User: The target is a Tctex-1 family protein from Parabasalia, and the site lies on its helices. How does the starting nanobody engage it?

Target: MSAPKFETDAVRSITDQSIQSTLNNQVYDHSAVNKWSSEILEMTLRTLCERFPAYKFVSQCLILQKAGGGLHVSSSCYWDSNSDGMVTVRWENESMHCIVSIYGLAVQ

Starting nanobody: QVQLVESGGALVQPGGSLRLSCAASGFTVSNYFMRWYRQAPGKEREWVAGMDPSGKLKSYEDSVKGRFTISRDDARNTVYLQMNSLKPEDTAVYYCNVFKGKDYWGQGTQVTVSS

A model of the two together, with the target as the first chain:
Amino acid sequence: MSAPKFETDAVRSITDQSIQSTLNNQVYDHSAVNKWSSEILEMTLRTLCERFPAYKFVSQCLILQKAGGGLHVSSSCYWDSNSDGMVTVRWENESMHCIVSIYGLAVQ
Amino acid sequence: QVQLVESGGALVQPGGSLRLSCAASGFTVSNYFMRWYRQAPGKEREWVAGMDPSGKLKSYEDSVKGRFTISRDDARNTVYLQMNSLKPEDTAVYYCNVFKGKDYWGQGTQVTVSS
């Protein structure tokens, strides 16, 4: 058996459930965003590390108030495309956007 | 408000079975990632099993795979750990856990496997 496979659908599902658990029924609140982002990432990363022990994960969470401006986010990775991977999960409600990027690097 | 109460721990012989229960209140178990941990004397608490909110994604620590099964009863708001083929190495206090803004733990239930 060779290198592990990055399971994009599972990573997306875990991340989406973590966002929903934290942000459902919330209205954008600048004083709360640090707490919200920390909770989303803690829940997501702990679950990913438990389920995918052959990976190290890097994550980023962006929470933006809907104010009509644009946001462009990009990333670039120099890695092993056969085993490493990433997913970006986008969520929104009426007051805000949440964008979580998860990067998984197989480490055997 | 969040409360977790573990039960079902006992003294059993090697090869025996136990089912642990974690009765939850103050939240709905099917909305959160639910986990079992254990802590043997003199050791750090270690993760044993976990289940996602949908109940479809279940994960286990390598030493318990194939012997332990996490499950839940949504109507009773209760999470279970079925432990089969128990070994002396499984001796520990078992804790139920949920992360809801912070970690919540129950009081633990003692499992002792000895001949």

Model: All structures and binding outcomes here are computed predictions, not measurements. Numbering runs sequentially along each chain, without an antibody scheme. Binder Phe33 in CDR1 rests on target Ile14, Gln17, Met43 and Thr47. Binder Arg35 and Asp103 form salt bridges with target Glu50 and Arg46, respectively.

User: The first trial changes binder leucine 57 to isoleucine and phenylalanine 99 to tyrosine. What happens?

Model: Predicted binding is improved, making this the baseline. In CDR2, Leu57 only grazes target Ile14 and Arg51, whereas isoleucine, branching nearer the backbone, fits against both and Ala10. In CDR3, Tyr99 keeps phenylalanine's contacts with target Glu39, Glu42, Met43 and Arg46, and its hydroxyl may suit those mostly charged neighbors. Either replacement could be responsible.

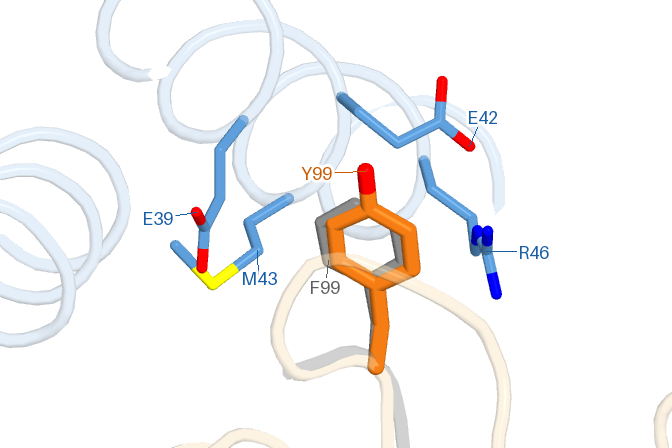
Phenylalanine 99 to tyrosine, old side chain gray and new orange, with target Glu39, Glu42, Met43 and Arg46 in blue. Each close-up shows one of several predicted models, with close polar atoms joined by dashes; a bond that most other predictions lack is treated as absent in the text.

User: What about phenylalanine 33 to tyrosine, serine 54 to glycine and tyrosine 99 to phenylalanine?

Model: Together they are predicted to weaken binding greatly. Baseline Phe33 lies against target Ile14 and Met43, where a hydroxyl may be unwelcome. Glycine could loosen the backbone through which Ser54 hydrogen-bonds to target Gln17. No reliable pose emerges to check either idea.

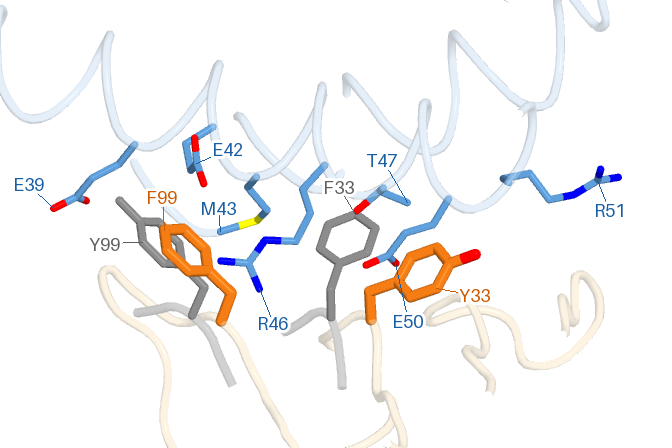
Phenylalanine 33 to tyrosine and tyrosine 99 to phenylalanine, with target Met43, Arg46 and Thr47.

User: And tyrosine 32 to glutamine with serine 59 to aspartate?

Model: Predicted binding is sharply reduced. Gln32 turns a faint contact with target Ser21 into a hydrogen bond, and Asp59 adds a salt bridge to target Arg51, which serine simply rests against. However, binder Asp52 and Ser54 lose their hydrogen bonds to target Gln17, which may outweigh those gains.

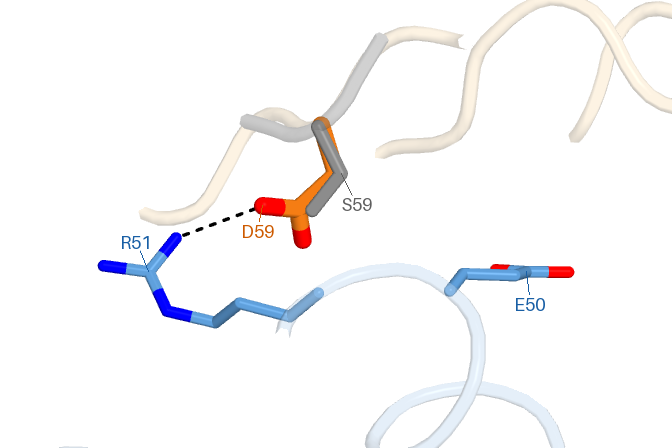
Serine 59 to aspartate, with target Glu50 and Arg51.

User: What follows from phenylalanine 33 to leucine, serine 59 to arginine and asparagine 97 to aspartate?

Model: This is predicted to destabilize the complex severely, leaving its geometry uncertain. Leucine may underfill the ring's space against target Ile14 and Met43, while Arg59 could repel target Arg51. Binder Asn97 only brushes target Arg46, and any attraction from aspartate appears insufficient.

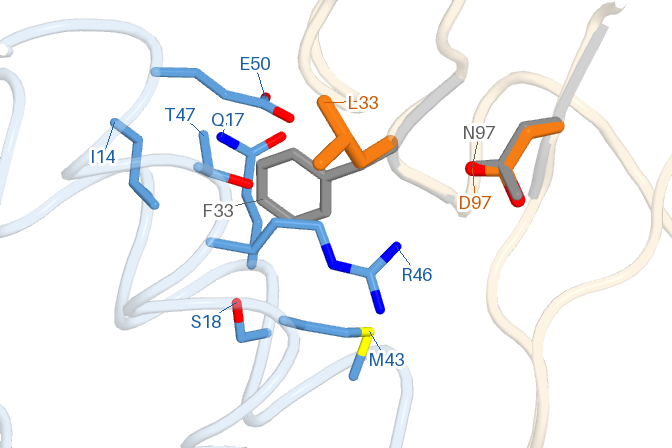
Phenylalanine 33 to leucine and asparagine 97 to aspartate, overlaid on the baseline pose with target Ile14, Met43 and Arg46.

User: Tyrosine 99 to phenylalanine and glycine 101 to lysine?

Model: The pair is predicted to be very harmful. Gly101 skims target Glu39, so lysine looks complementary, yet no dependable pose results. Losing glycine's flexibility or tyrosine's hydroxyl might be the cause.

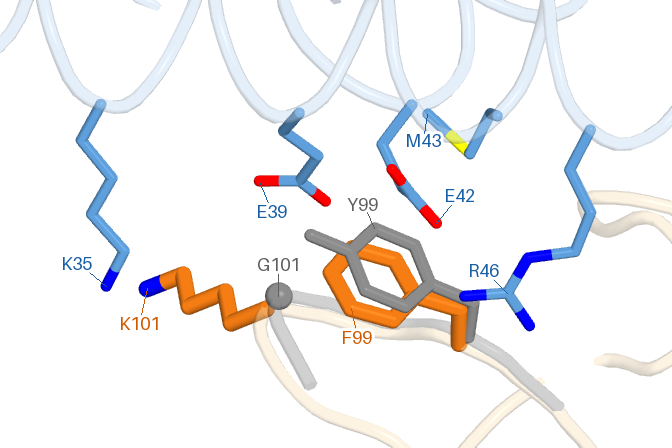
Tyrosine 99 to phenylalanine and glycine 101 to lysine, overlaid on the baseline pose with target Lys35 and Glu39.

User: How about arginine 35 to threonine and glycine 101 to leucine?

Model: They are predicted to diminish binding greatly. Arg35 hydrogen-bonds to target Thr47 and pairs with Glu50, despite the like charge of target Arg46 nearby. The new contacts are uncertain, but short, neutral threonine cannot keep that salt bridge, and leucine may crowd target Glu39.

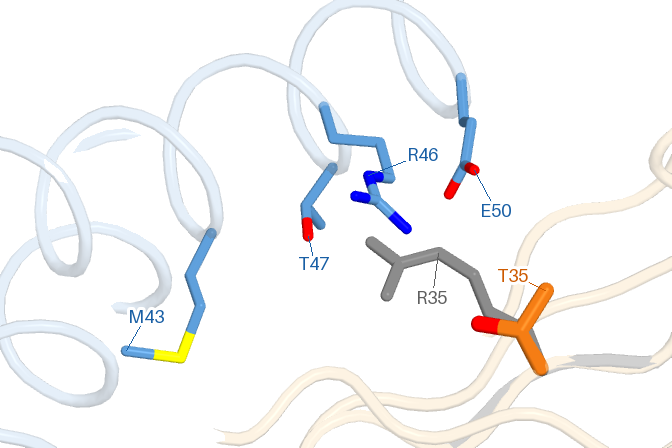
Arginine 35 to threonine, overlaid on the baseline pose with target Arg46, Thr47 and Glu50.

User: Tyrosine 32 to histidine, asparagine 97 to glutamate and tyrosine 99 to methionine?

Model: Predicted binding is much reduced, without a trustworthy pose. Tyr32 and Asn97 scarcely reach the target, so losing Tyr99's broad ring against the helix is a plausible, unisolated cause.

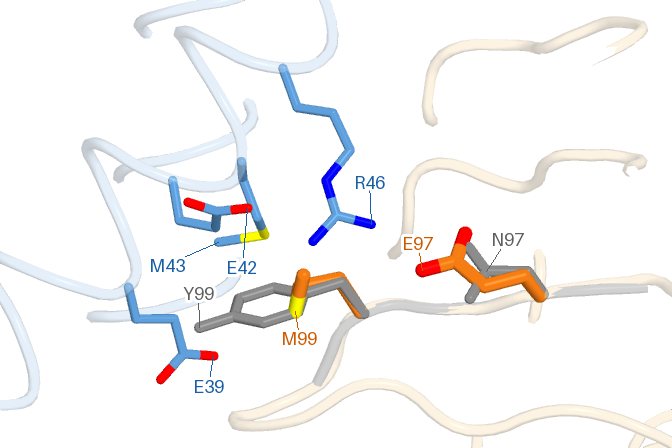
Tyrosine 99 to methionine and asparagine 97 to glutamate, overlaid on the baseline pose with target Glu42 and Arg46.

User: What of phenylalanine 33 to leucine, isoleucine 57 to leucine and tyrosine 99 to phenylalanine?

Model: This trial is predicted to weaken binding substantially. It undoes both earlier accepted replacements and removes the ring against target Ile14 and Met43. Poorer nonpolar packing is plausible, though the binder cannot be placed reliably.

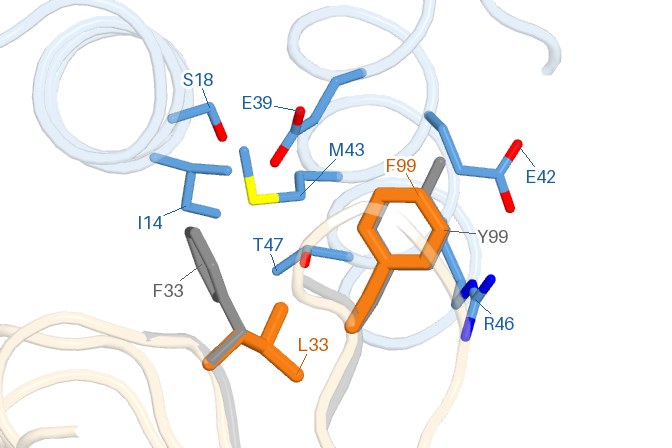
Phenylalanine 33 to leucine and tyrosine 99 to phenylalanine, overlaid on the baseline pose with target Ile14 and Met43.

User: And phenylalanine 33 to tyrosine with arginine 35 to alanine?

Model: These are predicted to destabilize the complex greatly. Both original residues meet target Thr47. The arrangement is unresolved, but alanine cannot pair with target Glu50, and tyrosine may bury an unsatisfied hydroxyl.

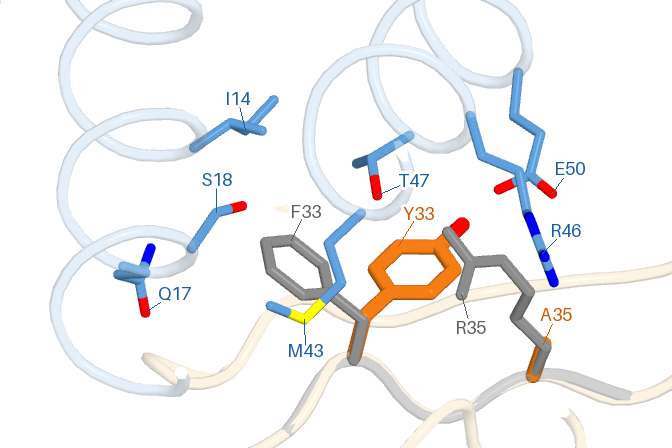
Phenylalanine 33 to tyrosine and arginine 35 to alanine, overlaid on the baseline pose with target Thr47 and Glu50.

User: How about lysine 56 to aspartate and isoleucine 57 to glutamine?

Model: The pair is predicted to boost binding and joins the baseline. Neither residue at 56 holds a steady contact, and Gln57 gives up isoleucine's packing, merely grazing target Arg51. The local contacts do not explain the gain, although binder Tyr32 now settles against target Ser21 and Met43, which may contribute.

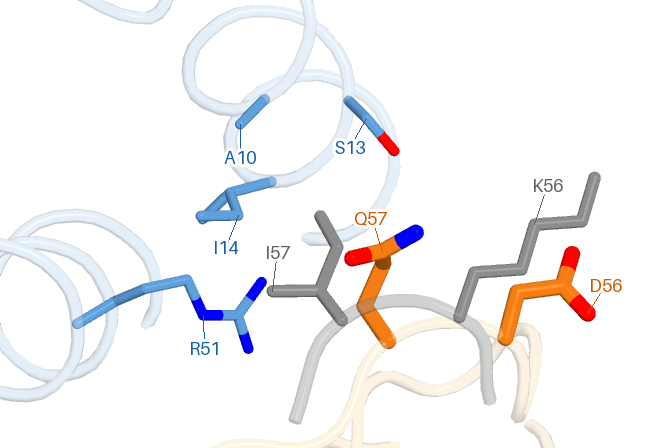
Isoleucine 57 to glutamine and lysine 56 to aspartate, with target Ala10, Ser13, Ile14 and Arg51.

User: Aspartate 52 to leucine, proline 53 to serine and tyrosine 99 to glutamate?

Model: Predicted binding is heavily reduced, with no credible pose. Leucine cannot reproduce Asp52's hydrogen bond to target Gln17 or its salt bridge with Arg51. Serine may relax the loop where Pro53 meets target Gln17, and Glu99 could repel target Glu39 and Glu42.

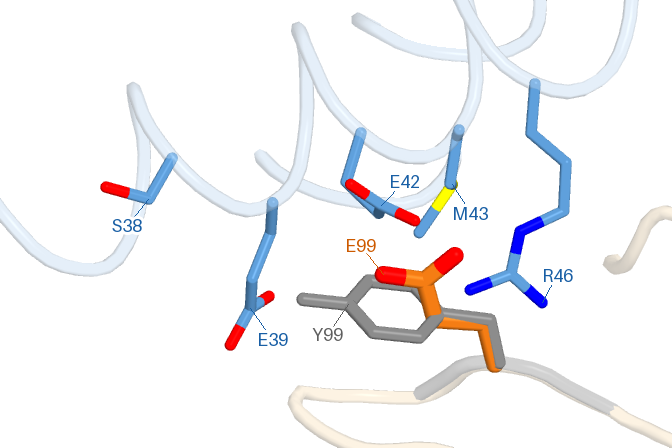
Tyrosine 99 to glutamate, overlaid on the baseline pose with target Glu39, Glu42 and Arg46.

User: What about asparagine 31 to aspartate, aspartate 52 to serine and serine 54 to asparagine?

Model: They are predicted to strengthen binding, and all enter the baseline. Position 31 keeps its backbone hydrogen bond to target Ser21. Ser52 surrenders aspartate's polar bonds, and binder Tyr32 leaves target Met43. However, Asn54 adds packing to the backbone bond with target Gln17, binder Asp56 now hydrogen-bonds to target Ser13 and Gln17, and Gln57 reaches target Ala10. CDR2 may fit better as a whole.

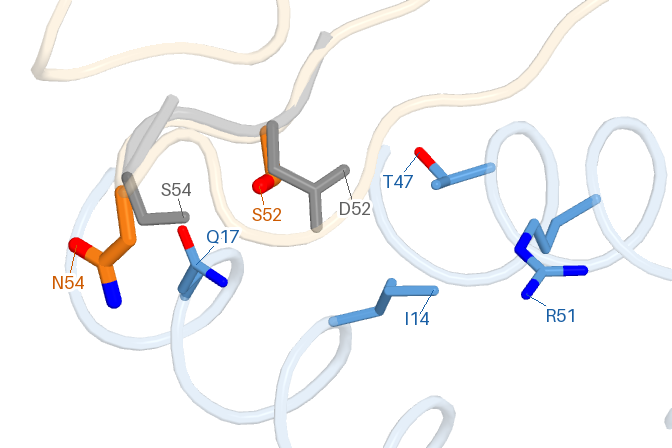
Aspartate 52 to serine and serine 54 to asparagine, with target Gln17 and Arg51.

User: Arginine 35 to leucine and glutamine 57 to asparagine?

Model: The combination is predicted to be very harmful, and its contacts are uncertain. Leucine removes the charge pairing with target Glu50, while asparagine may fall short of target Ala10, Ser13 and Ile14, where Gln57 rests.

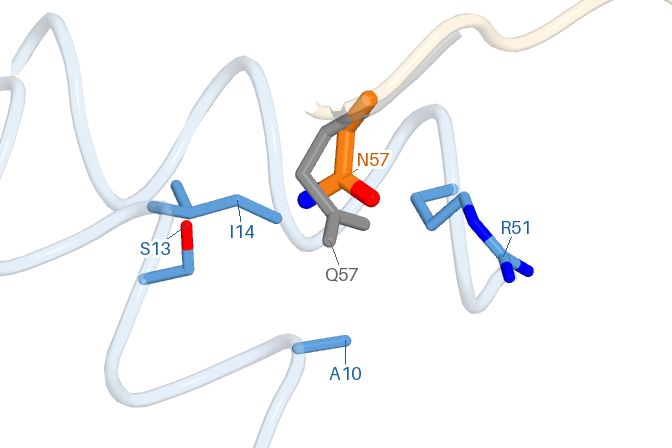
Glutamine 57 to asparagine, overlaid on the baseline pose with target Ala10, Ser13 and Ile14.

User: And lysine 58 to arginine with tyrosine 99 to arginine?

Model: These are predicted to diminish binding sharply, giving no settled pose. Lys58 hardly meets target Arg51. Arg99 could attract target Glu39 and Glu42, but it sacrifices the ring and may repel target Arg46.

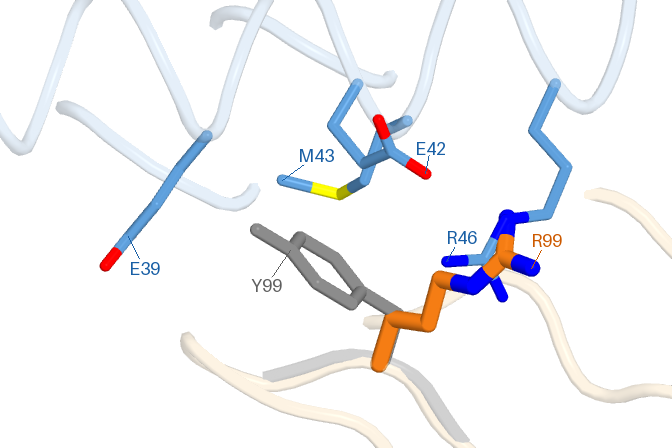
Tyrosine 99 to arginine, overlaid on the baseline pose with target Glu39, Glu42 and Arg46.

User: What of aspartate 56 to serine and serine 59 to phenylalanine?

Model: Predicted binding is greatly reduced. Serine may be too short for Asp56's bonds to target Ser13 and Gln17, and phenylalanine may crowd target Arg51, where Ser59 fits. No reliable structure distinguishes these explanations.

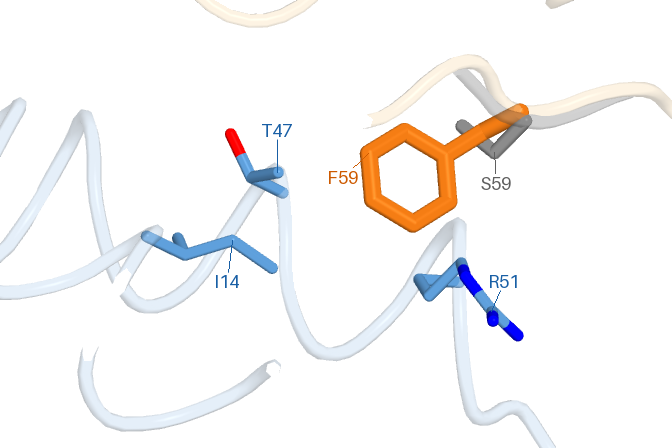
Serine 59 to phenylalanine, overlaid on the baseline pose with target Ile14, Thr47 and Arg51.

User: Aspartate 56 to glutamate, tyrosine 99 to phenylalanine and glycine 101 to arginine?

Model: This is predicted to weaken binding severely. Phe99 retains tyrosine's contacts, and Arg101 lies against target Glu39, which glycine only skims. Glu56 loses the hydrogen bonds to target Ser13 and Gln17, suggesting that length matters there, though the other replacements may contribute.

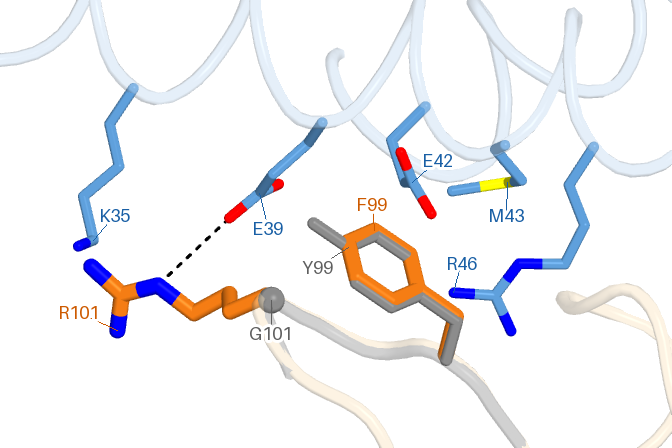
Tyrosine 99 to phenylalanine and glycine 101 to arginine, with target Lys35, Glu39 and Met43.

User: Which design is best overall?

Model: The baseline from the twelfth trial, with predicted binding greatly improved over the start and a confidently modelled interface. It carries Asp31, Ser52, Asn54, Asp56, Gln57 and Tyr99.

Final nanobody: QVQLVESGGALVQPGGSLRLSCAASGFTVSDYFMRWYRQAPGKEREWVAGMSPNGDQKSYEDSVKGRFTISRDDARNTVYLQMNSLKPEDTAVYYCNVYKGKDYWGQGTQVTVSS

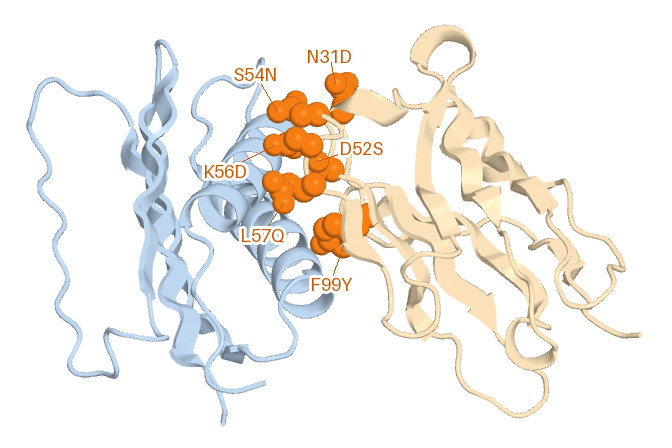
The final complex, target pale blue and binder pale orange, with side chains differing from the start as orange spheres.

User: What does this target want from a binder?

Model: The predictions favor phenylalanine at binder position 33 against target Ile14 and Met43, and tyrosine at 99 against target Glu39, Glu42, Met43 and Arg46. They favor keeping binder Arg35 and framework Trp47 on target Glu50, and binder Asp103 paired with target Arg46. In CDR2, they favor polar Asn54, Asp56 and Gln57 along the helix bearing target Ser13 and Gln17, with small Ser59 beside target Arg51.

They disfavor variants that replace Phe33, Arg35, Ser59 or Tyr99, enlarge Gly101, or gain new contacts while abandoning target Gln17. Every trial combines replacements, so these individual preferences remain inferences.